The starting design is a 67-residue minibinder aimed at a glycosyltransferase from Klebsiella pneumoniae. Every structure and change in binding described here is a computer prediction, with no lab measurement behind it.

Target sequence: MVCIPERILAHQLMPVFLFLKLFRRYDKVVFIDSDTVVKADLGELLDVPLGNNLVAAVKDIVMEGFVKFSAMSASDDGVMPAGEYLQKTLNMNNPDEYFQAGIIVFNVKQMVEENTFAELMRVLKAKKYWFLDQDIMNKVFLLSSHISAIRVERLSW

Starting design: DLEERALDELEPQLQRALDEARARGLRGPIVAQLDVERSPDSVRMRLRVRFVDPDPSRSFTVEVEAQ

Modelled complex:
Amino acid sequence: MVCIPERILAHQLMPVFLFLKLFRRYDKVVFIDSDTVVKADLGELLDVPLGNNLVAAVKDIVMEGFVKFSAMSASDDGVMPAGEYLQKTLNMNNPDEYFQAGIIVFNVKQMVEENTFAELMRVLKAKKYWFLDQDIMNKVFLLSSHISAIRVERLSW
Amino acid sequence: DLEERALDELEPQLQRALDEARARGLRGPIVAQLDVERSPDSVRMRLRVRFVDPDPSRSFTVEVEAQ
């Protein structure tokens, strides 16, 4: 008798900002997801201008495609086209401001000073978002993000 | 829930690494790489942290893991 076990795929990633809180002693943290290849050395990543921004990040070309082709979102705000989702749920009028979470430079010193971790937790607890912690960070950092020209590649698969 | 338990297991390991970096006087940036592998009954987390110094001989990488 051969029993084929049911395979369950990972569904929800742990919010990255829960890890980031452990690094609150540092002024700046560069976070790189395992499926992201960064075409920059560490010095270039650290020299990315933050100004008054809480993060520097890279535009999400996948979400750009979803907006262009009107992919349907799924969140606690219901099902709507991606462009409407960004505007209504994330309060984002310019989809070119939507960043991906594969690489993020966090201004942790300023996040601590502004109590940003509390705001991230409040937004996390309020509702479920289509892209989980990536959407939470886009919502919270909306007016405090810099879209960097750092070149990245996602690993296939 | 499983992820919170894995974080609780990682935290003491990470805090020891951060304390060591502070004791070495490292003040440079941190590069963190998180790998999460989820199965029906468990979560494995691997966190790779690079502590960077302008003197390359003082830089080091720590890898911590939880299940």

The binder's first helix lies along a hydrophobic stretch of the target, with Leu7 and Leu14 covering the target's Met14, Leu18, Phe19, Leu22 and Phe23. Further along, binder Gln15 and Asp19 make polar contacts with the target's Arg25. Loop residue Ile30 and first-strand residue Ala32 form backbone hydrogen bonds with the target's Val30–Ile32 strand. From the binder's second strand, Met45, Leu47 and Val49 add hydrophobic packing.

Each trial mutates the baseline, the best design so far, which is replaced only when a variant ranks better.

## Trial 1: Loop and first strand

Ile30Pro, Val31Thr and Gln33Pro together rank worse than the starting design. Ile30 and Val31 normally sit against the target's strand, with Gln33 grazing it, but the variant cannot be placed with confidence. Proline lacks a backbone NH and can disrupt strand pairing, though no single mutation can be blamed here.

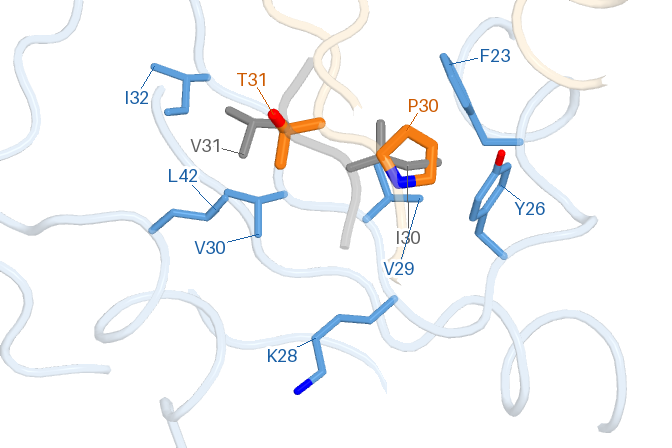
Ile30Pro and Val31Thr laid onto the earlier pose near target Phe23, Tyr26, Val30 and Ile32, with old side chains gray, new ones orange and target residues blue. These views use one predicted model apiece and draw its polar contacts as dashes; the description keeps to bonds found in a majority of the models.

## Trial 2: Position 18

Leu18Gln is predicted to strengthen binding and enters the baseline. In the binder's helix, leucine only packs against the target's Tyr26. Glutamine keeps that contact and adds hydrogen bonds to the target's Arg25 and Leu22 backbone, suggesting that an amide suits this partly polar rim. The binder's first strand also gains contacts, including a salt bridge from Asp35 to the target's Arg7.

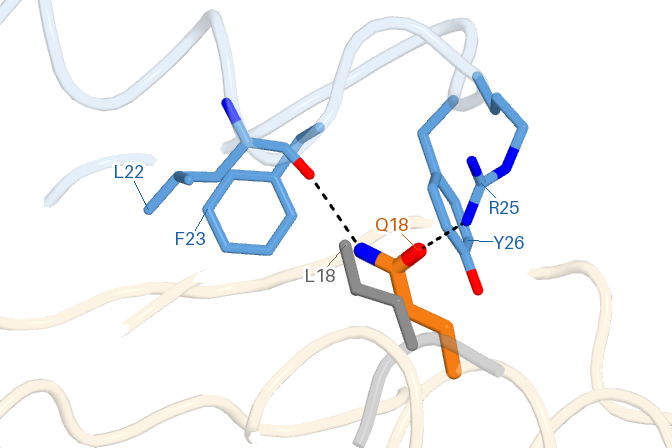
Leu18Gln beside target Leu22, Arg25 and Tyr26.

## Trial 3: Position 31

With Val31Thr alone, computed binding goes down sharply. Valine on the first strand touches the target's Val30, Ile32 and Leu42, while threonine retains only Val30. The two are similar in shape, so in this baseline the cost may come from putting a hydroxyl against a hydrophobic patch.

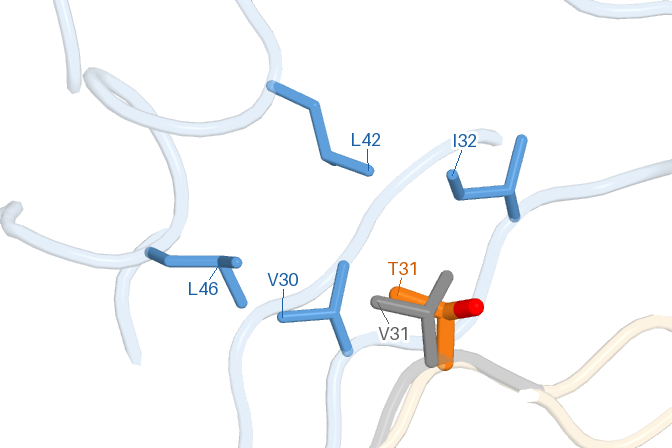
Val31Thr with target Val30, Ile32 and Leu42.

## Trial 4: Position 30

Ile30Pro alone outperforms the baseline in silico and is kept. Proline preserves the packing on the target's Phe23 and Tyr26 and the backbone hydrogen bond to Val30, but gives up the one to Lys28. A few contacts elsewhere also disappear, so contacts do not explain the gain. The ring may hold the loop in a shape suited to strand pairing.

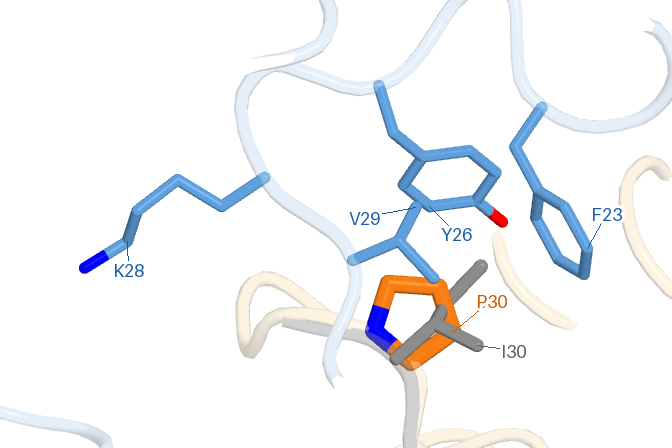
Ile30Pro near target Phe23, Tyr26 and Lys28.

## Trial 5: Position 35

Asp35Asn is predicted to be harmless but no improvement, and is not kept. In this baseline the first-strand aspartate hydrogen-bonds to the target's Ser34, which asparagine only brushes. Neither that bond nor the negative charge appears to matter much.

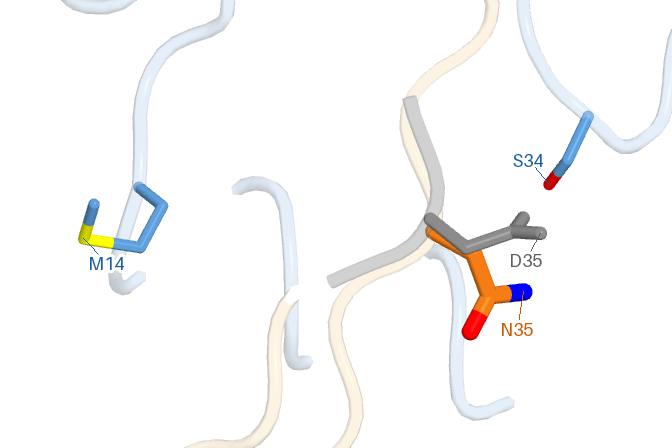
Asp35Asn near target Met14 and Ser34.

## Trial 6: Position 10

Leu10Tyr is predicted to weaken binding. Leucine in the helix rests on the target's Leu22. Tyrosine also reaches the target's Phe19, but binder Leu7 loses its own contact with that residue. The larger ring may simply displace a well-placed neighbor.

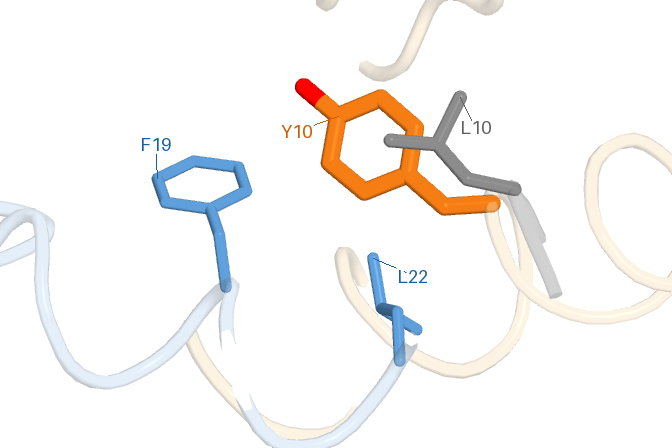
Leu10Tyr against target Phe19 and Leu22.

## Trial 7: Positions 30, 34 and 37

The combination of Pro30Ile, Leu34Met and Glu37Gln ranks far worse. Isoleucine restores the backbone bond to the target's Lys28, and methionine adds packing on the target's Phe31 and a backbone bond to Ser34. Position 37 makes no lasting contact either way. Meanwhile, binder Leu14 and Leu47 lose the target's Leu22 and Phe23, respectively. Those losses may outweigh the gains, but the mutations cannot be judged separately.

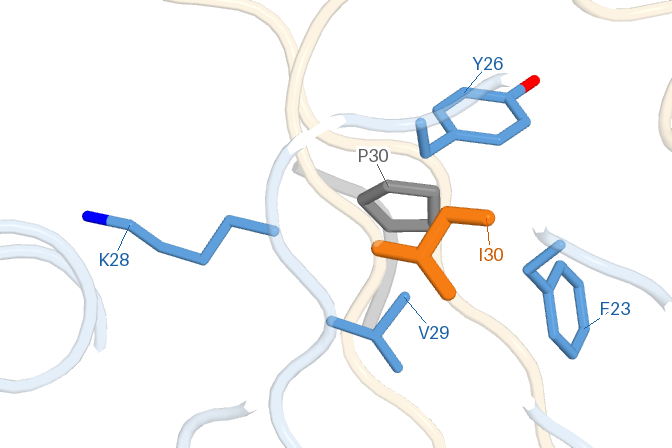
Pro30Ile with target Phe23, Tyr26, Lys28 and Val29.

## Trial 8: Positions 4, 31 and 33

Computed binding goes up with Glu4Asp, Val31Thr and Gln33Ser, and all three join the baseline. In the helix, Asp4 forms a salt bridge with the target's Lys21, where glutamate had no stable partner. Thr31 keeps valine's contacts with the target's Val30 and Ile32, while Ser33 only skims the Ile32 that glutamine packed against. Binder Leu14 gains contact with the target's Tyr26, and Gln18 now hydrogen-bonds to that tyrosine instead of the Leu22 backbone.

The salt bridge is a plausible contributor, but is not tested alone. Val31Thr was strongly unfavorable in trial 3, so its effect seems to depend on its surroundings.

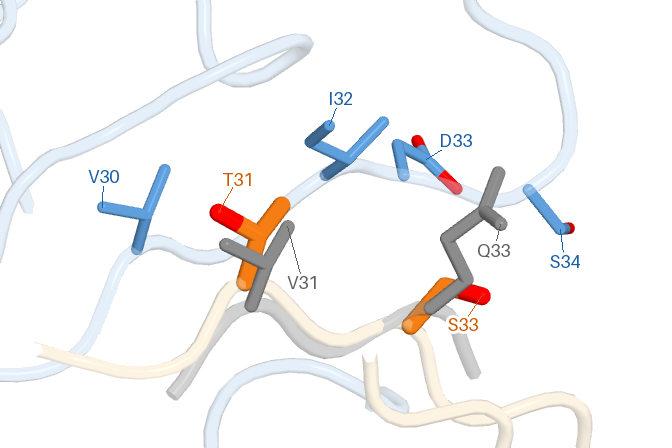
Val31Thr and Gln33Ser along target Val30, Ile32 and Ser34.

## Trial 9: Position 30

Pro30Met is predicted to be very harmful. Methionine adds the target's Phe23 to proline's contact with Tyr26, but the backbone bond to the target's Val30 disappears. Flanking binder residues Pro29 and Thr31 lose contacts too, consistent with a flexible residue loosening the loop.

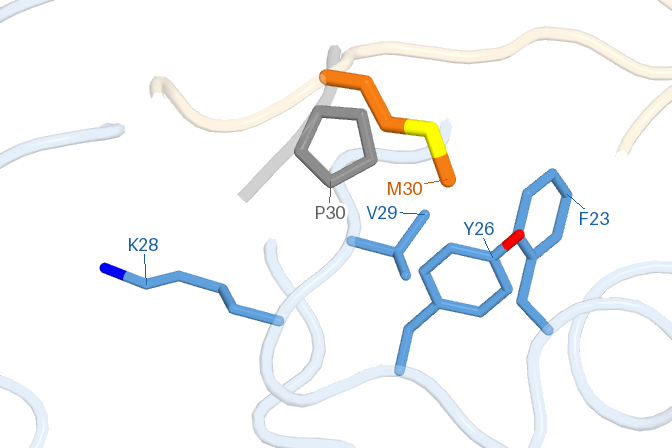
Pro30Met beside target Phe23 and Tyr26.

## Trial 10: Position 47

Leu47His underperforms by a wide margin in silico. From the second strand, leucine packs against the target's Leu22 and Phe23. With histidine, no reliable pose emerges. A polar ring is probably a poor match for this hydrophobic surface, and could also disturb the binder's own core.

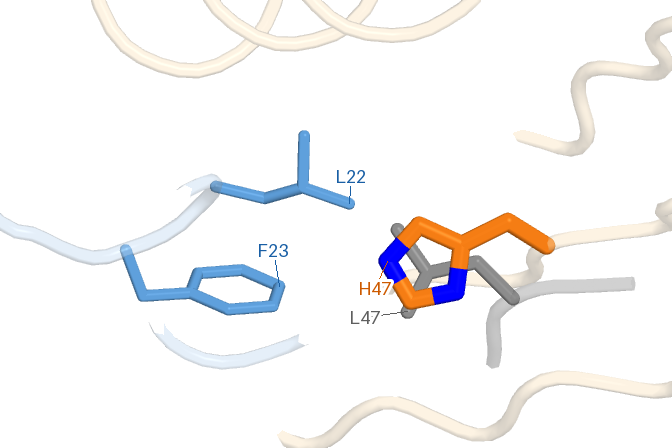
Leu47His with target Leu22 and Phe23.

## Trial 11: Position 3

Computed binding falls steeply with Glu3Met. Near the start of the helix, glutamate lies against the target's Leu18, which methionine hardly reaches despite being more hydrophobic. Binder Val36 also loses the target's Pro15 and Leu18, and binder Leu14 loses Tyr26. The effect seems to spread along the interface, though its cause is unclear.

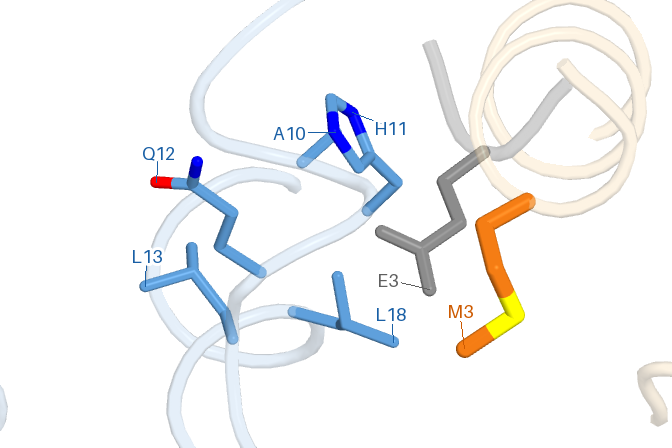
Glu3Met near target Gln12, Leu13 and Leu18.

## Trial 12: Position 11

Glu11Ala ranks far worse. In this baseline, the helix glutamate forms a salt bridge with the target's Arg24, whereas alanine just grazes the target's Leu22. The binder shifts, and its Pro30 loses the backbone bond to the target's Val30. The charge pair may therefore help position the whole binder.

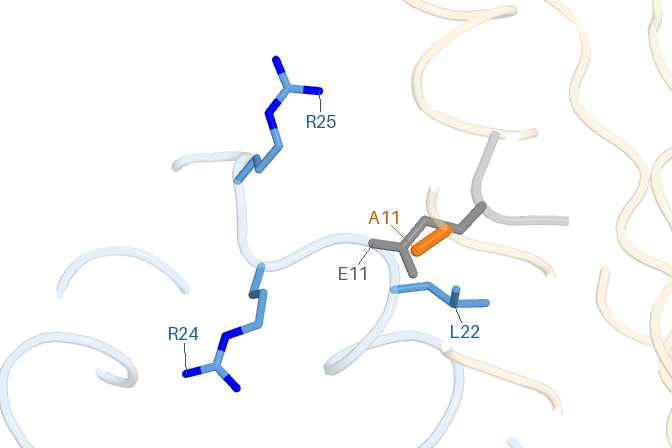
Glu11Ala near target Leu22, Arg24 and Arg25.

## Trial 13: Positions 33, 34 and 47

Together, Ser33Pro, Leu34Phe and Leu47Ile are predicted to weaken binding greatly. In the baseline, Ser33 makes only light contact, Leu34 covers the target's Leu18 and Phe19, and Leu47 covers Leu22 and Phe23. The variant's placement is too uncertain to describe. Proline at 33 is a suspect, as trial 1 shares both it and the uncertain pose, but reshaping either leucine could also matter.

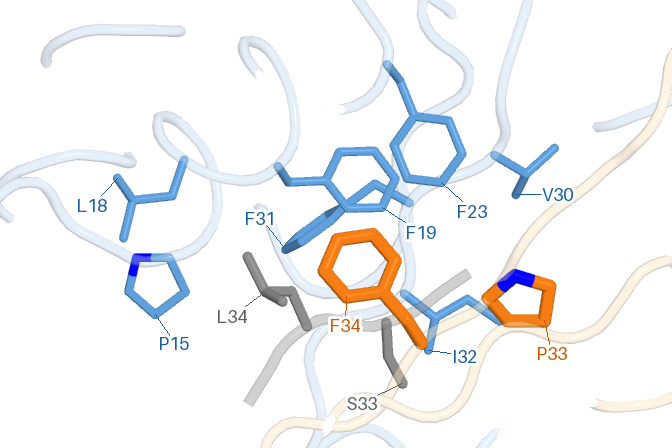
Leu34Phe and Ser33Pro laid onto the earlier pose near target Leu18, Phe19 and Ile32.

## Trial 14: Positions 18, 31 and 49

A variant carrying Gln18Glu, Thr31Ser and Val49Ile strongly underperforms in silico. Glu18 keeps glutamine's packing and hydrogen bond with the target's Tyr26. Ser31, a methyl group short of threonine, no longer holds the target's Val30 and Ile32, and Ile49 loses valine's faint contact with the target's Phe23. The pose moves, breaking binder Pro30's backbone bond. Lost packing at 31 is one possible cause among the three mutations.

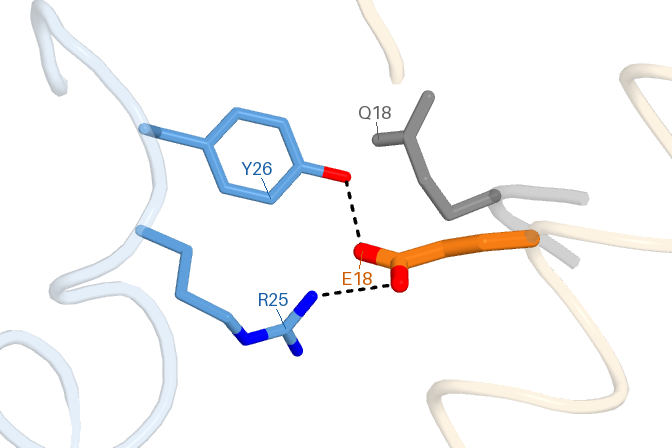
Gln18Glu beside target Arg25 and Tyr26.

## Trial 15: Position 30

Pro30Tyr sends computed binding far down. Tyrosine still touches the target's Tyr26, but the backbone bond to the target's Val30 is lost and the binder shifts. As with methionine, a larger side chain seems unable to replace the loop geometry that proline provides.

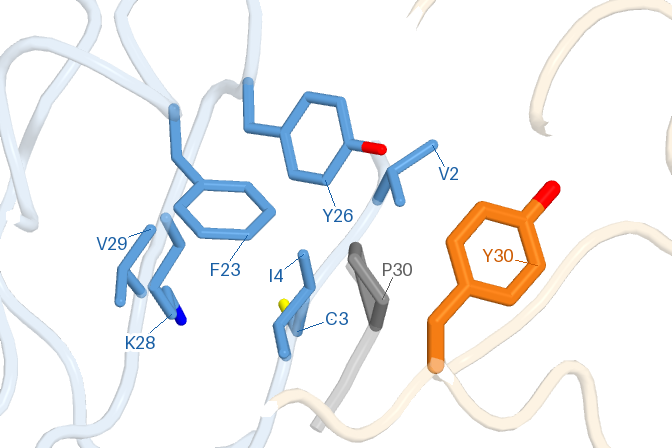
Pro30Tyr among target Phe23, Tyr26, Lys28 and Val29.

## Trial 16: Positions 10, 32 and 34

Leu10Gln, Ala32Trp and Leu34Trp are predicted to be very harmful as a set. Gln10 gives up leucine's packing on the target's Leu22. Trp32 keeps alanine's backbone bonds and extends beyond the target's Phe19 and Phe23 to residues including Val16, Leu20 and Phe106. Trp34 trades the target's Leu18 for Ala10, Met14 and Phe31. The binder moves, and its Leu14 and Gln18 lose interactions with the target's Tyr26. The added bulk may pry it out of position, so broader contact need not mean a better fit.

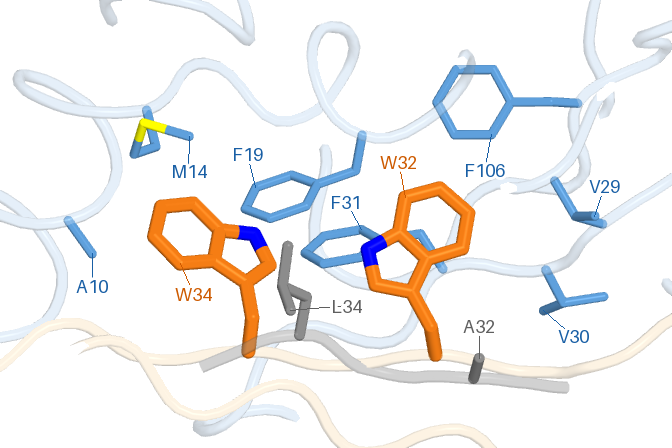
Ala32Trp and Leu34Trp with target Met14, Phe19, Phe31 and Phe106.

## Trial 17: Positions 29, 35 and 45

Pro29Asp with Asp35Thr and Met45Trp ranks worse. In the loop, Asp29 keeps proline's contact with the target's Lys28 but brings a negative charge close to the target's Asp27. Thr35 sits more closely on the target's Ser34, and Trp45 covers the target's Leu13, Pro15 and Leu18, where methionine had little contact. Charge repulsion, or the packing lost by binder Glu3, Leu14 and Thr31, may offset these gains.

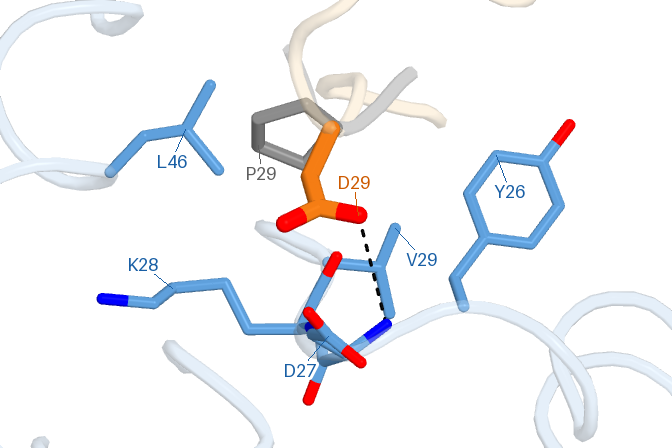
Pro29Asp near target Asp27 and Lys28.

## Trial 18: Position 7

Leu7Val underperforms the baseline in silico. Leucine in the helix spans the target's Leu18, Lys21 and Leu22, while the shorter valine misses Leu18. Binder Leu14, Val36 and Leu47 also lose packing, suggesting that leucine's reach helps seat the surrounding side chains.

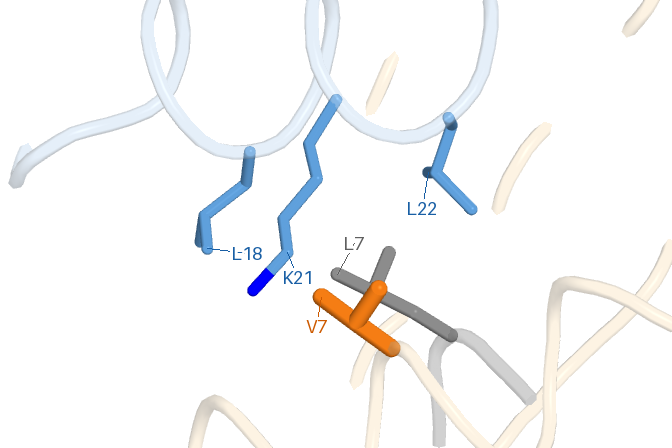
Leu7Val against target Leu18, Lys21 and Leu22.

## Final design

The best design is the one from trial 8, carrying Glu4Asp, Leu18Gln, Ile30Pro, Val31Thr and Gln33Ser. It ranks far better than the start, and its interface is predicted with confidence.

Final sequence: DLEDRALDELEPQLQRAQDEARARGLRGPPTASLDVERSPDSVRMRLRVRFVDPDPSRSFTVEVEAQ

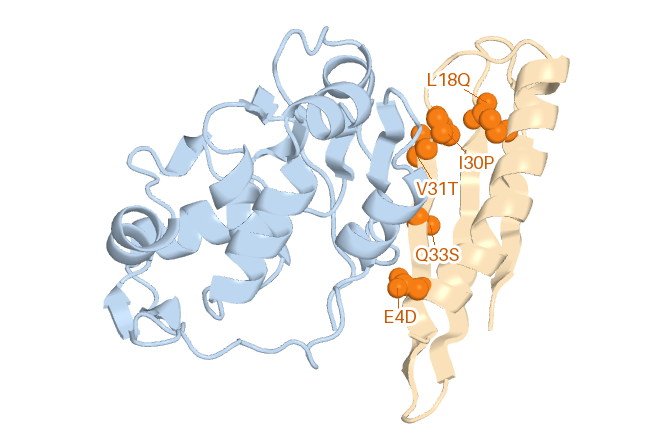
The final complex, with the target pale blue, the binder pale orange and side chains that differ from the start as orange spheres.

## What the target wants

The predictions favor moderately sized aliphatic side chains over the target's Leu18, Phe19, Leu22 and Phe23. Binder leucines 7, 10, 14, 34 and 47 supply this cover, helped by Val36. Single mutations support leucine at 7, 10 and 47, where a shorter, bulkier or more polar replacement, respectively, ranks worse.

Around that patch, the predictions favor complementary polar groups: binder Asp4 opposite the target's Lys21, Glu11 opposite Arg24, and Gln18 against Tyr26. The evidence is direct for positions 11 and 18, while Asp4 is tested only in combination. Glutamate is also preferred to methionine at binder position 3, whereas position 35 accepts aspartate or asparagine.

Along the target's Val30–Ile32 strand, the favored arrangement is backbone pairing through binder Pro30 and a small Ala32. Between them sits a beta-branched residue, valine or threonine depending on context.

The predictions argue against methionine or tyrosine at binder position 30 and against removing the acid at 11. Combined mutations also suggest, less firmly, avoiding proline at 33, large aromatics at 32 and 34, and a negative charge beside the target's Asp27.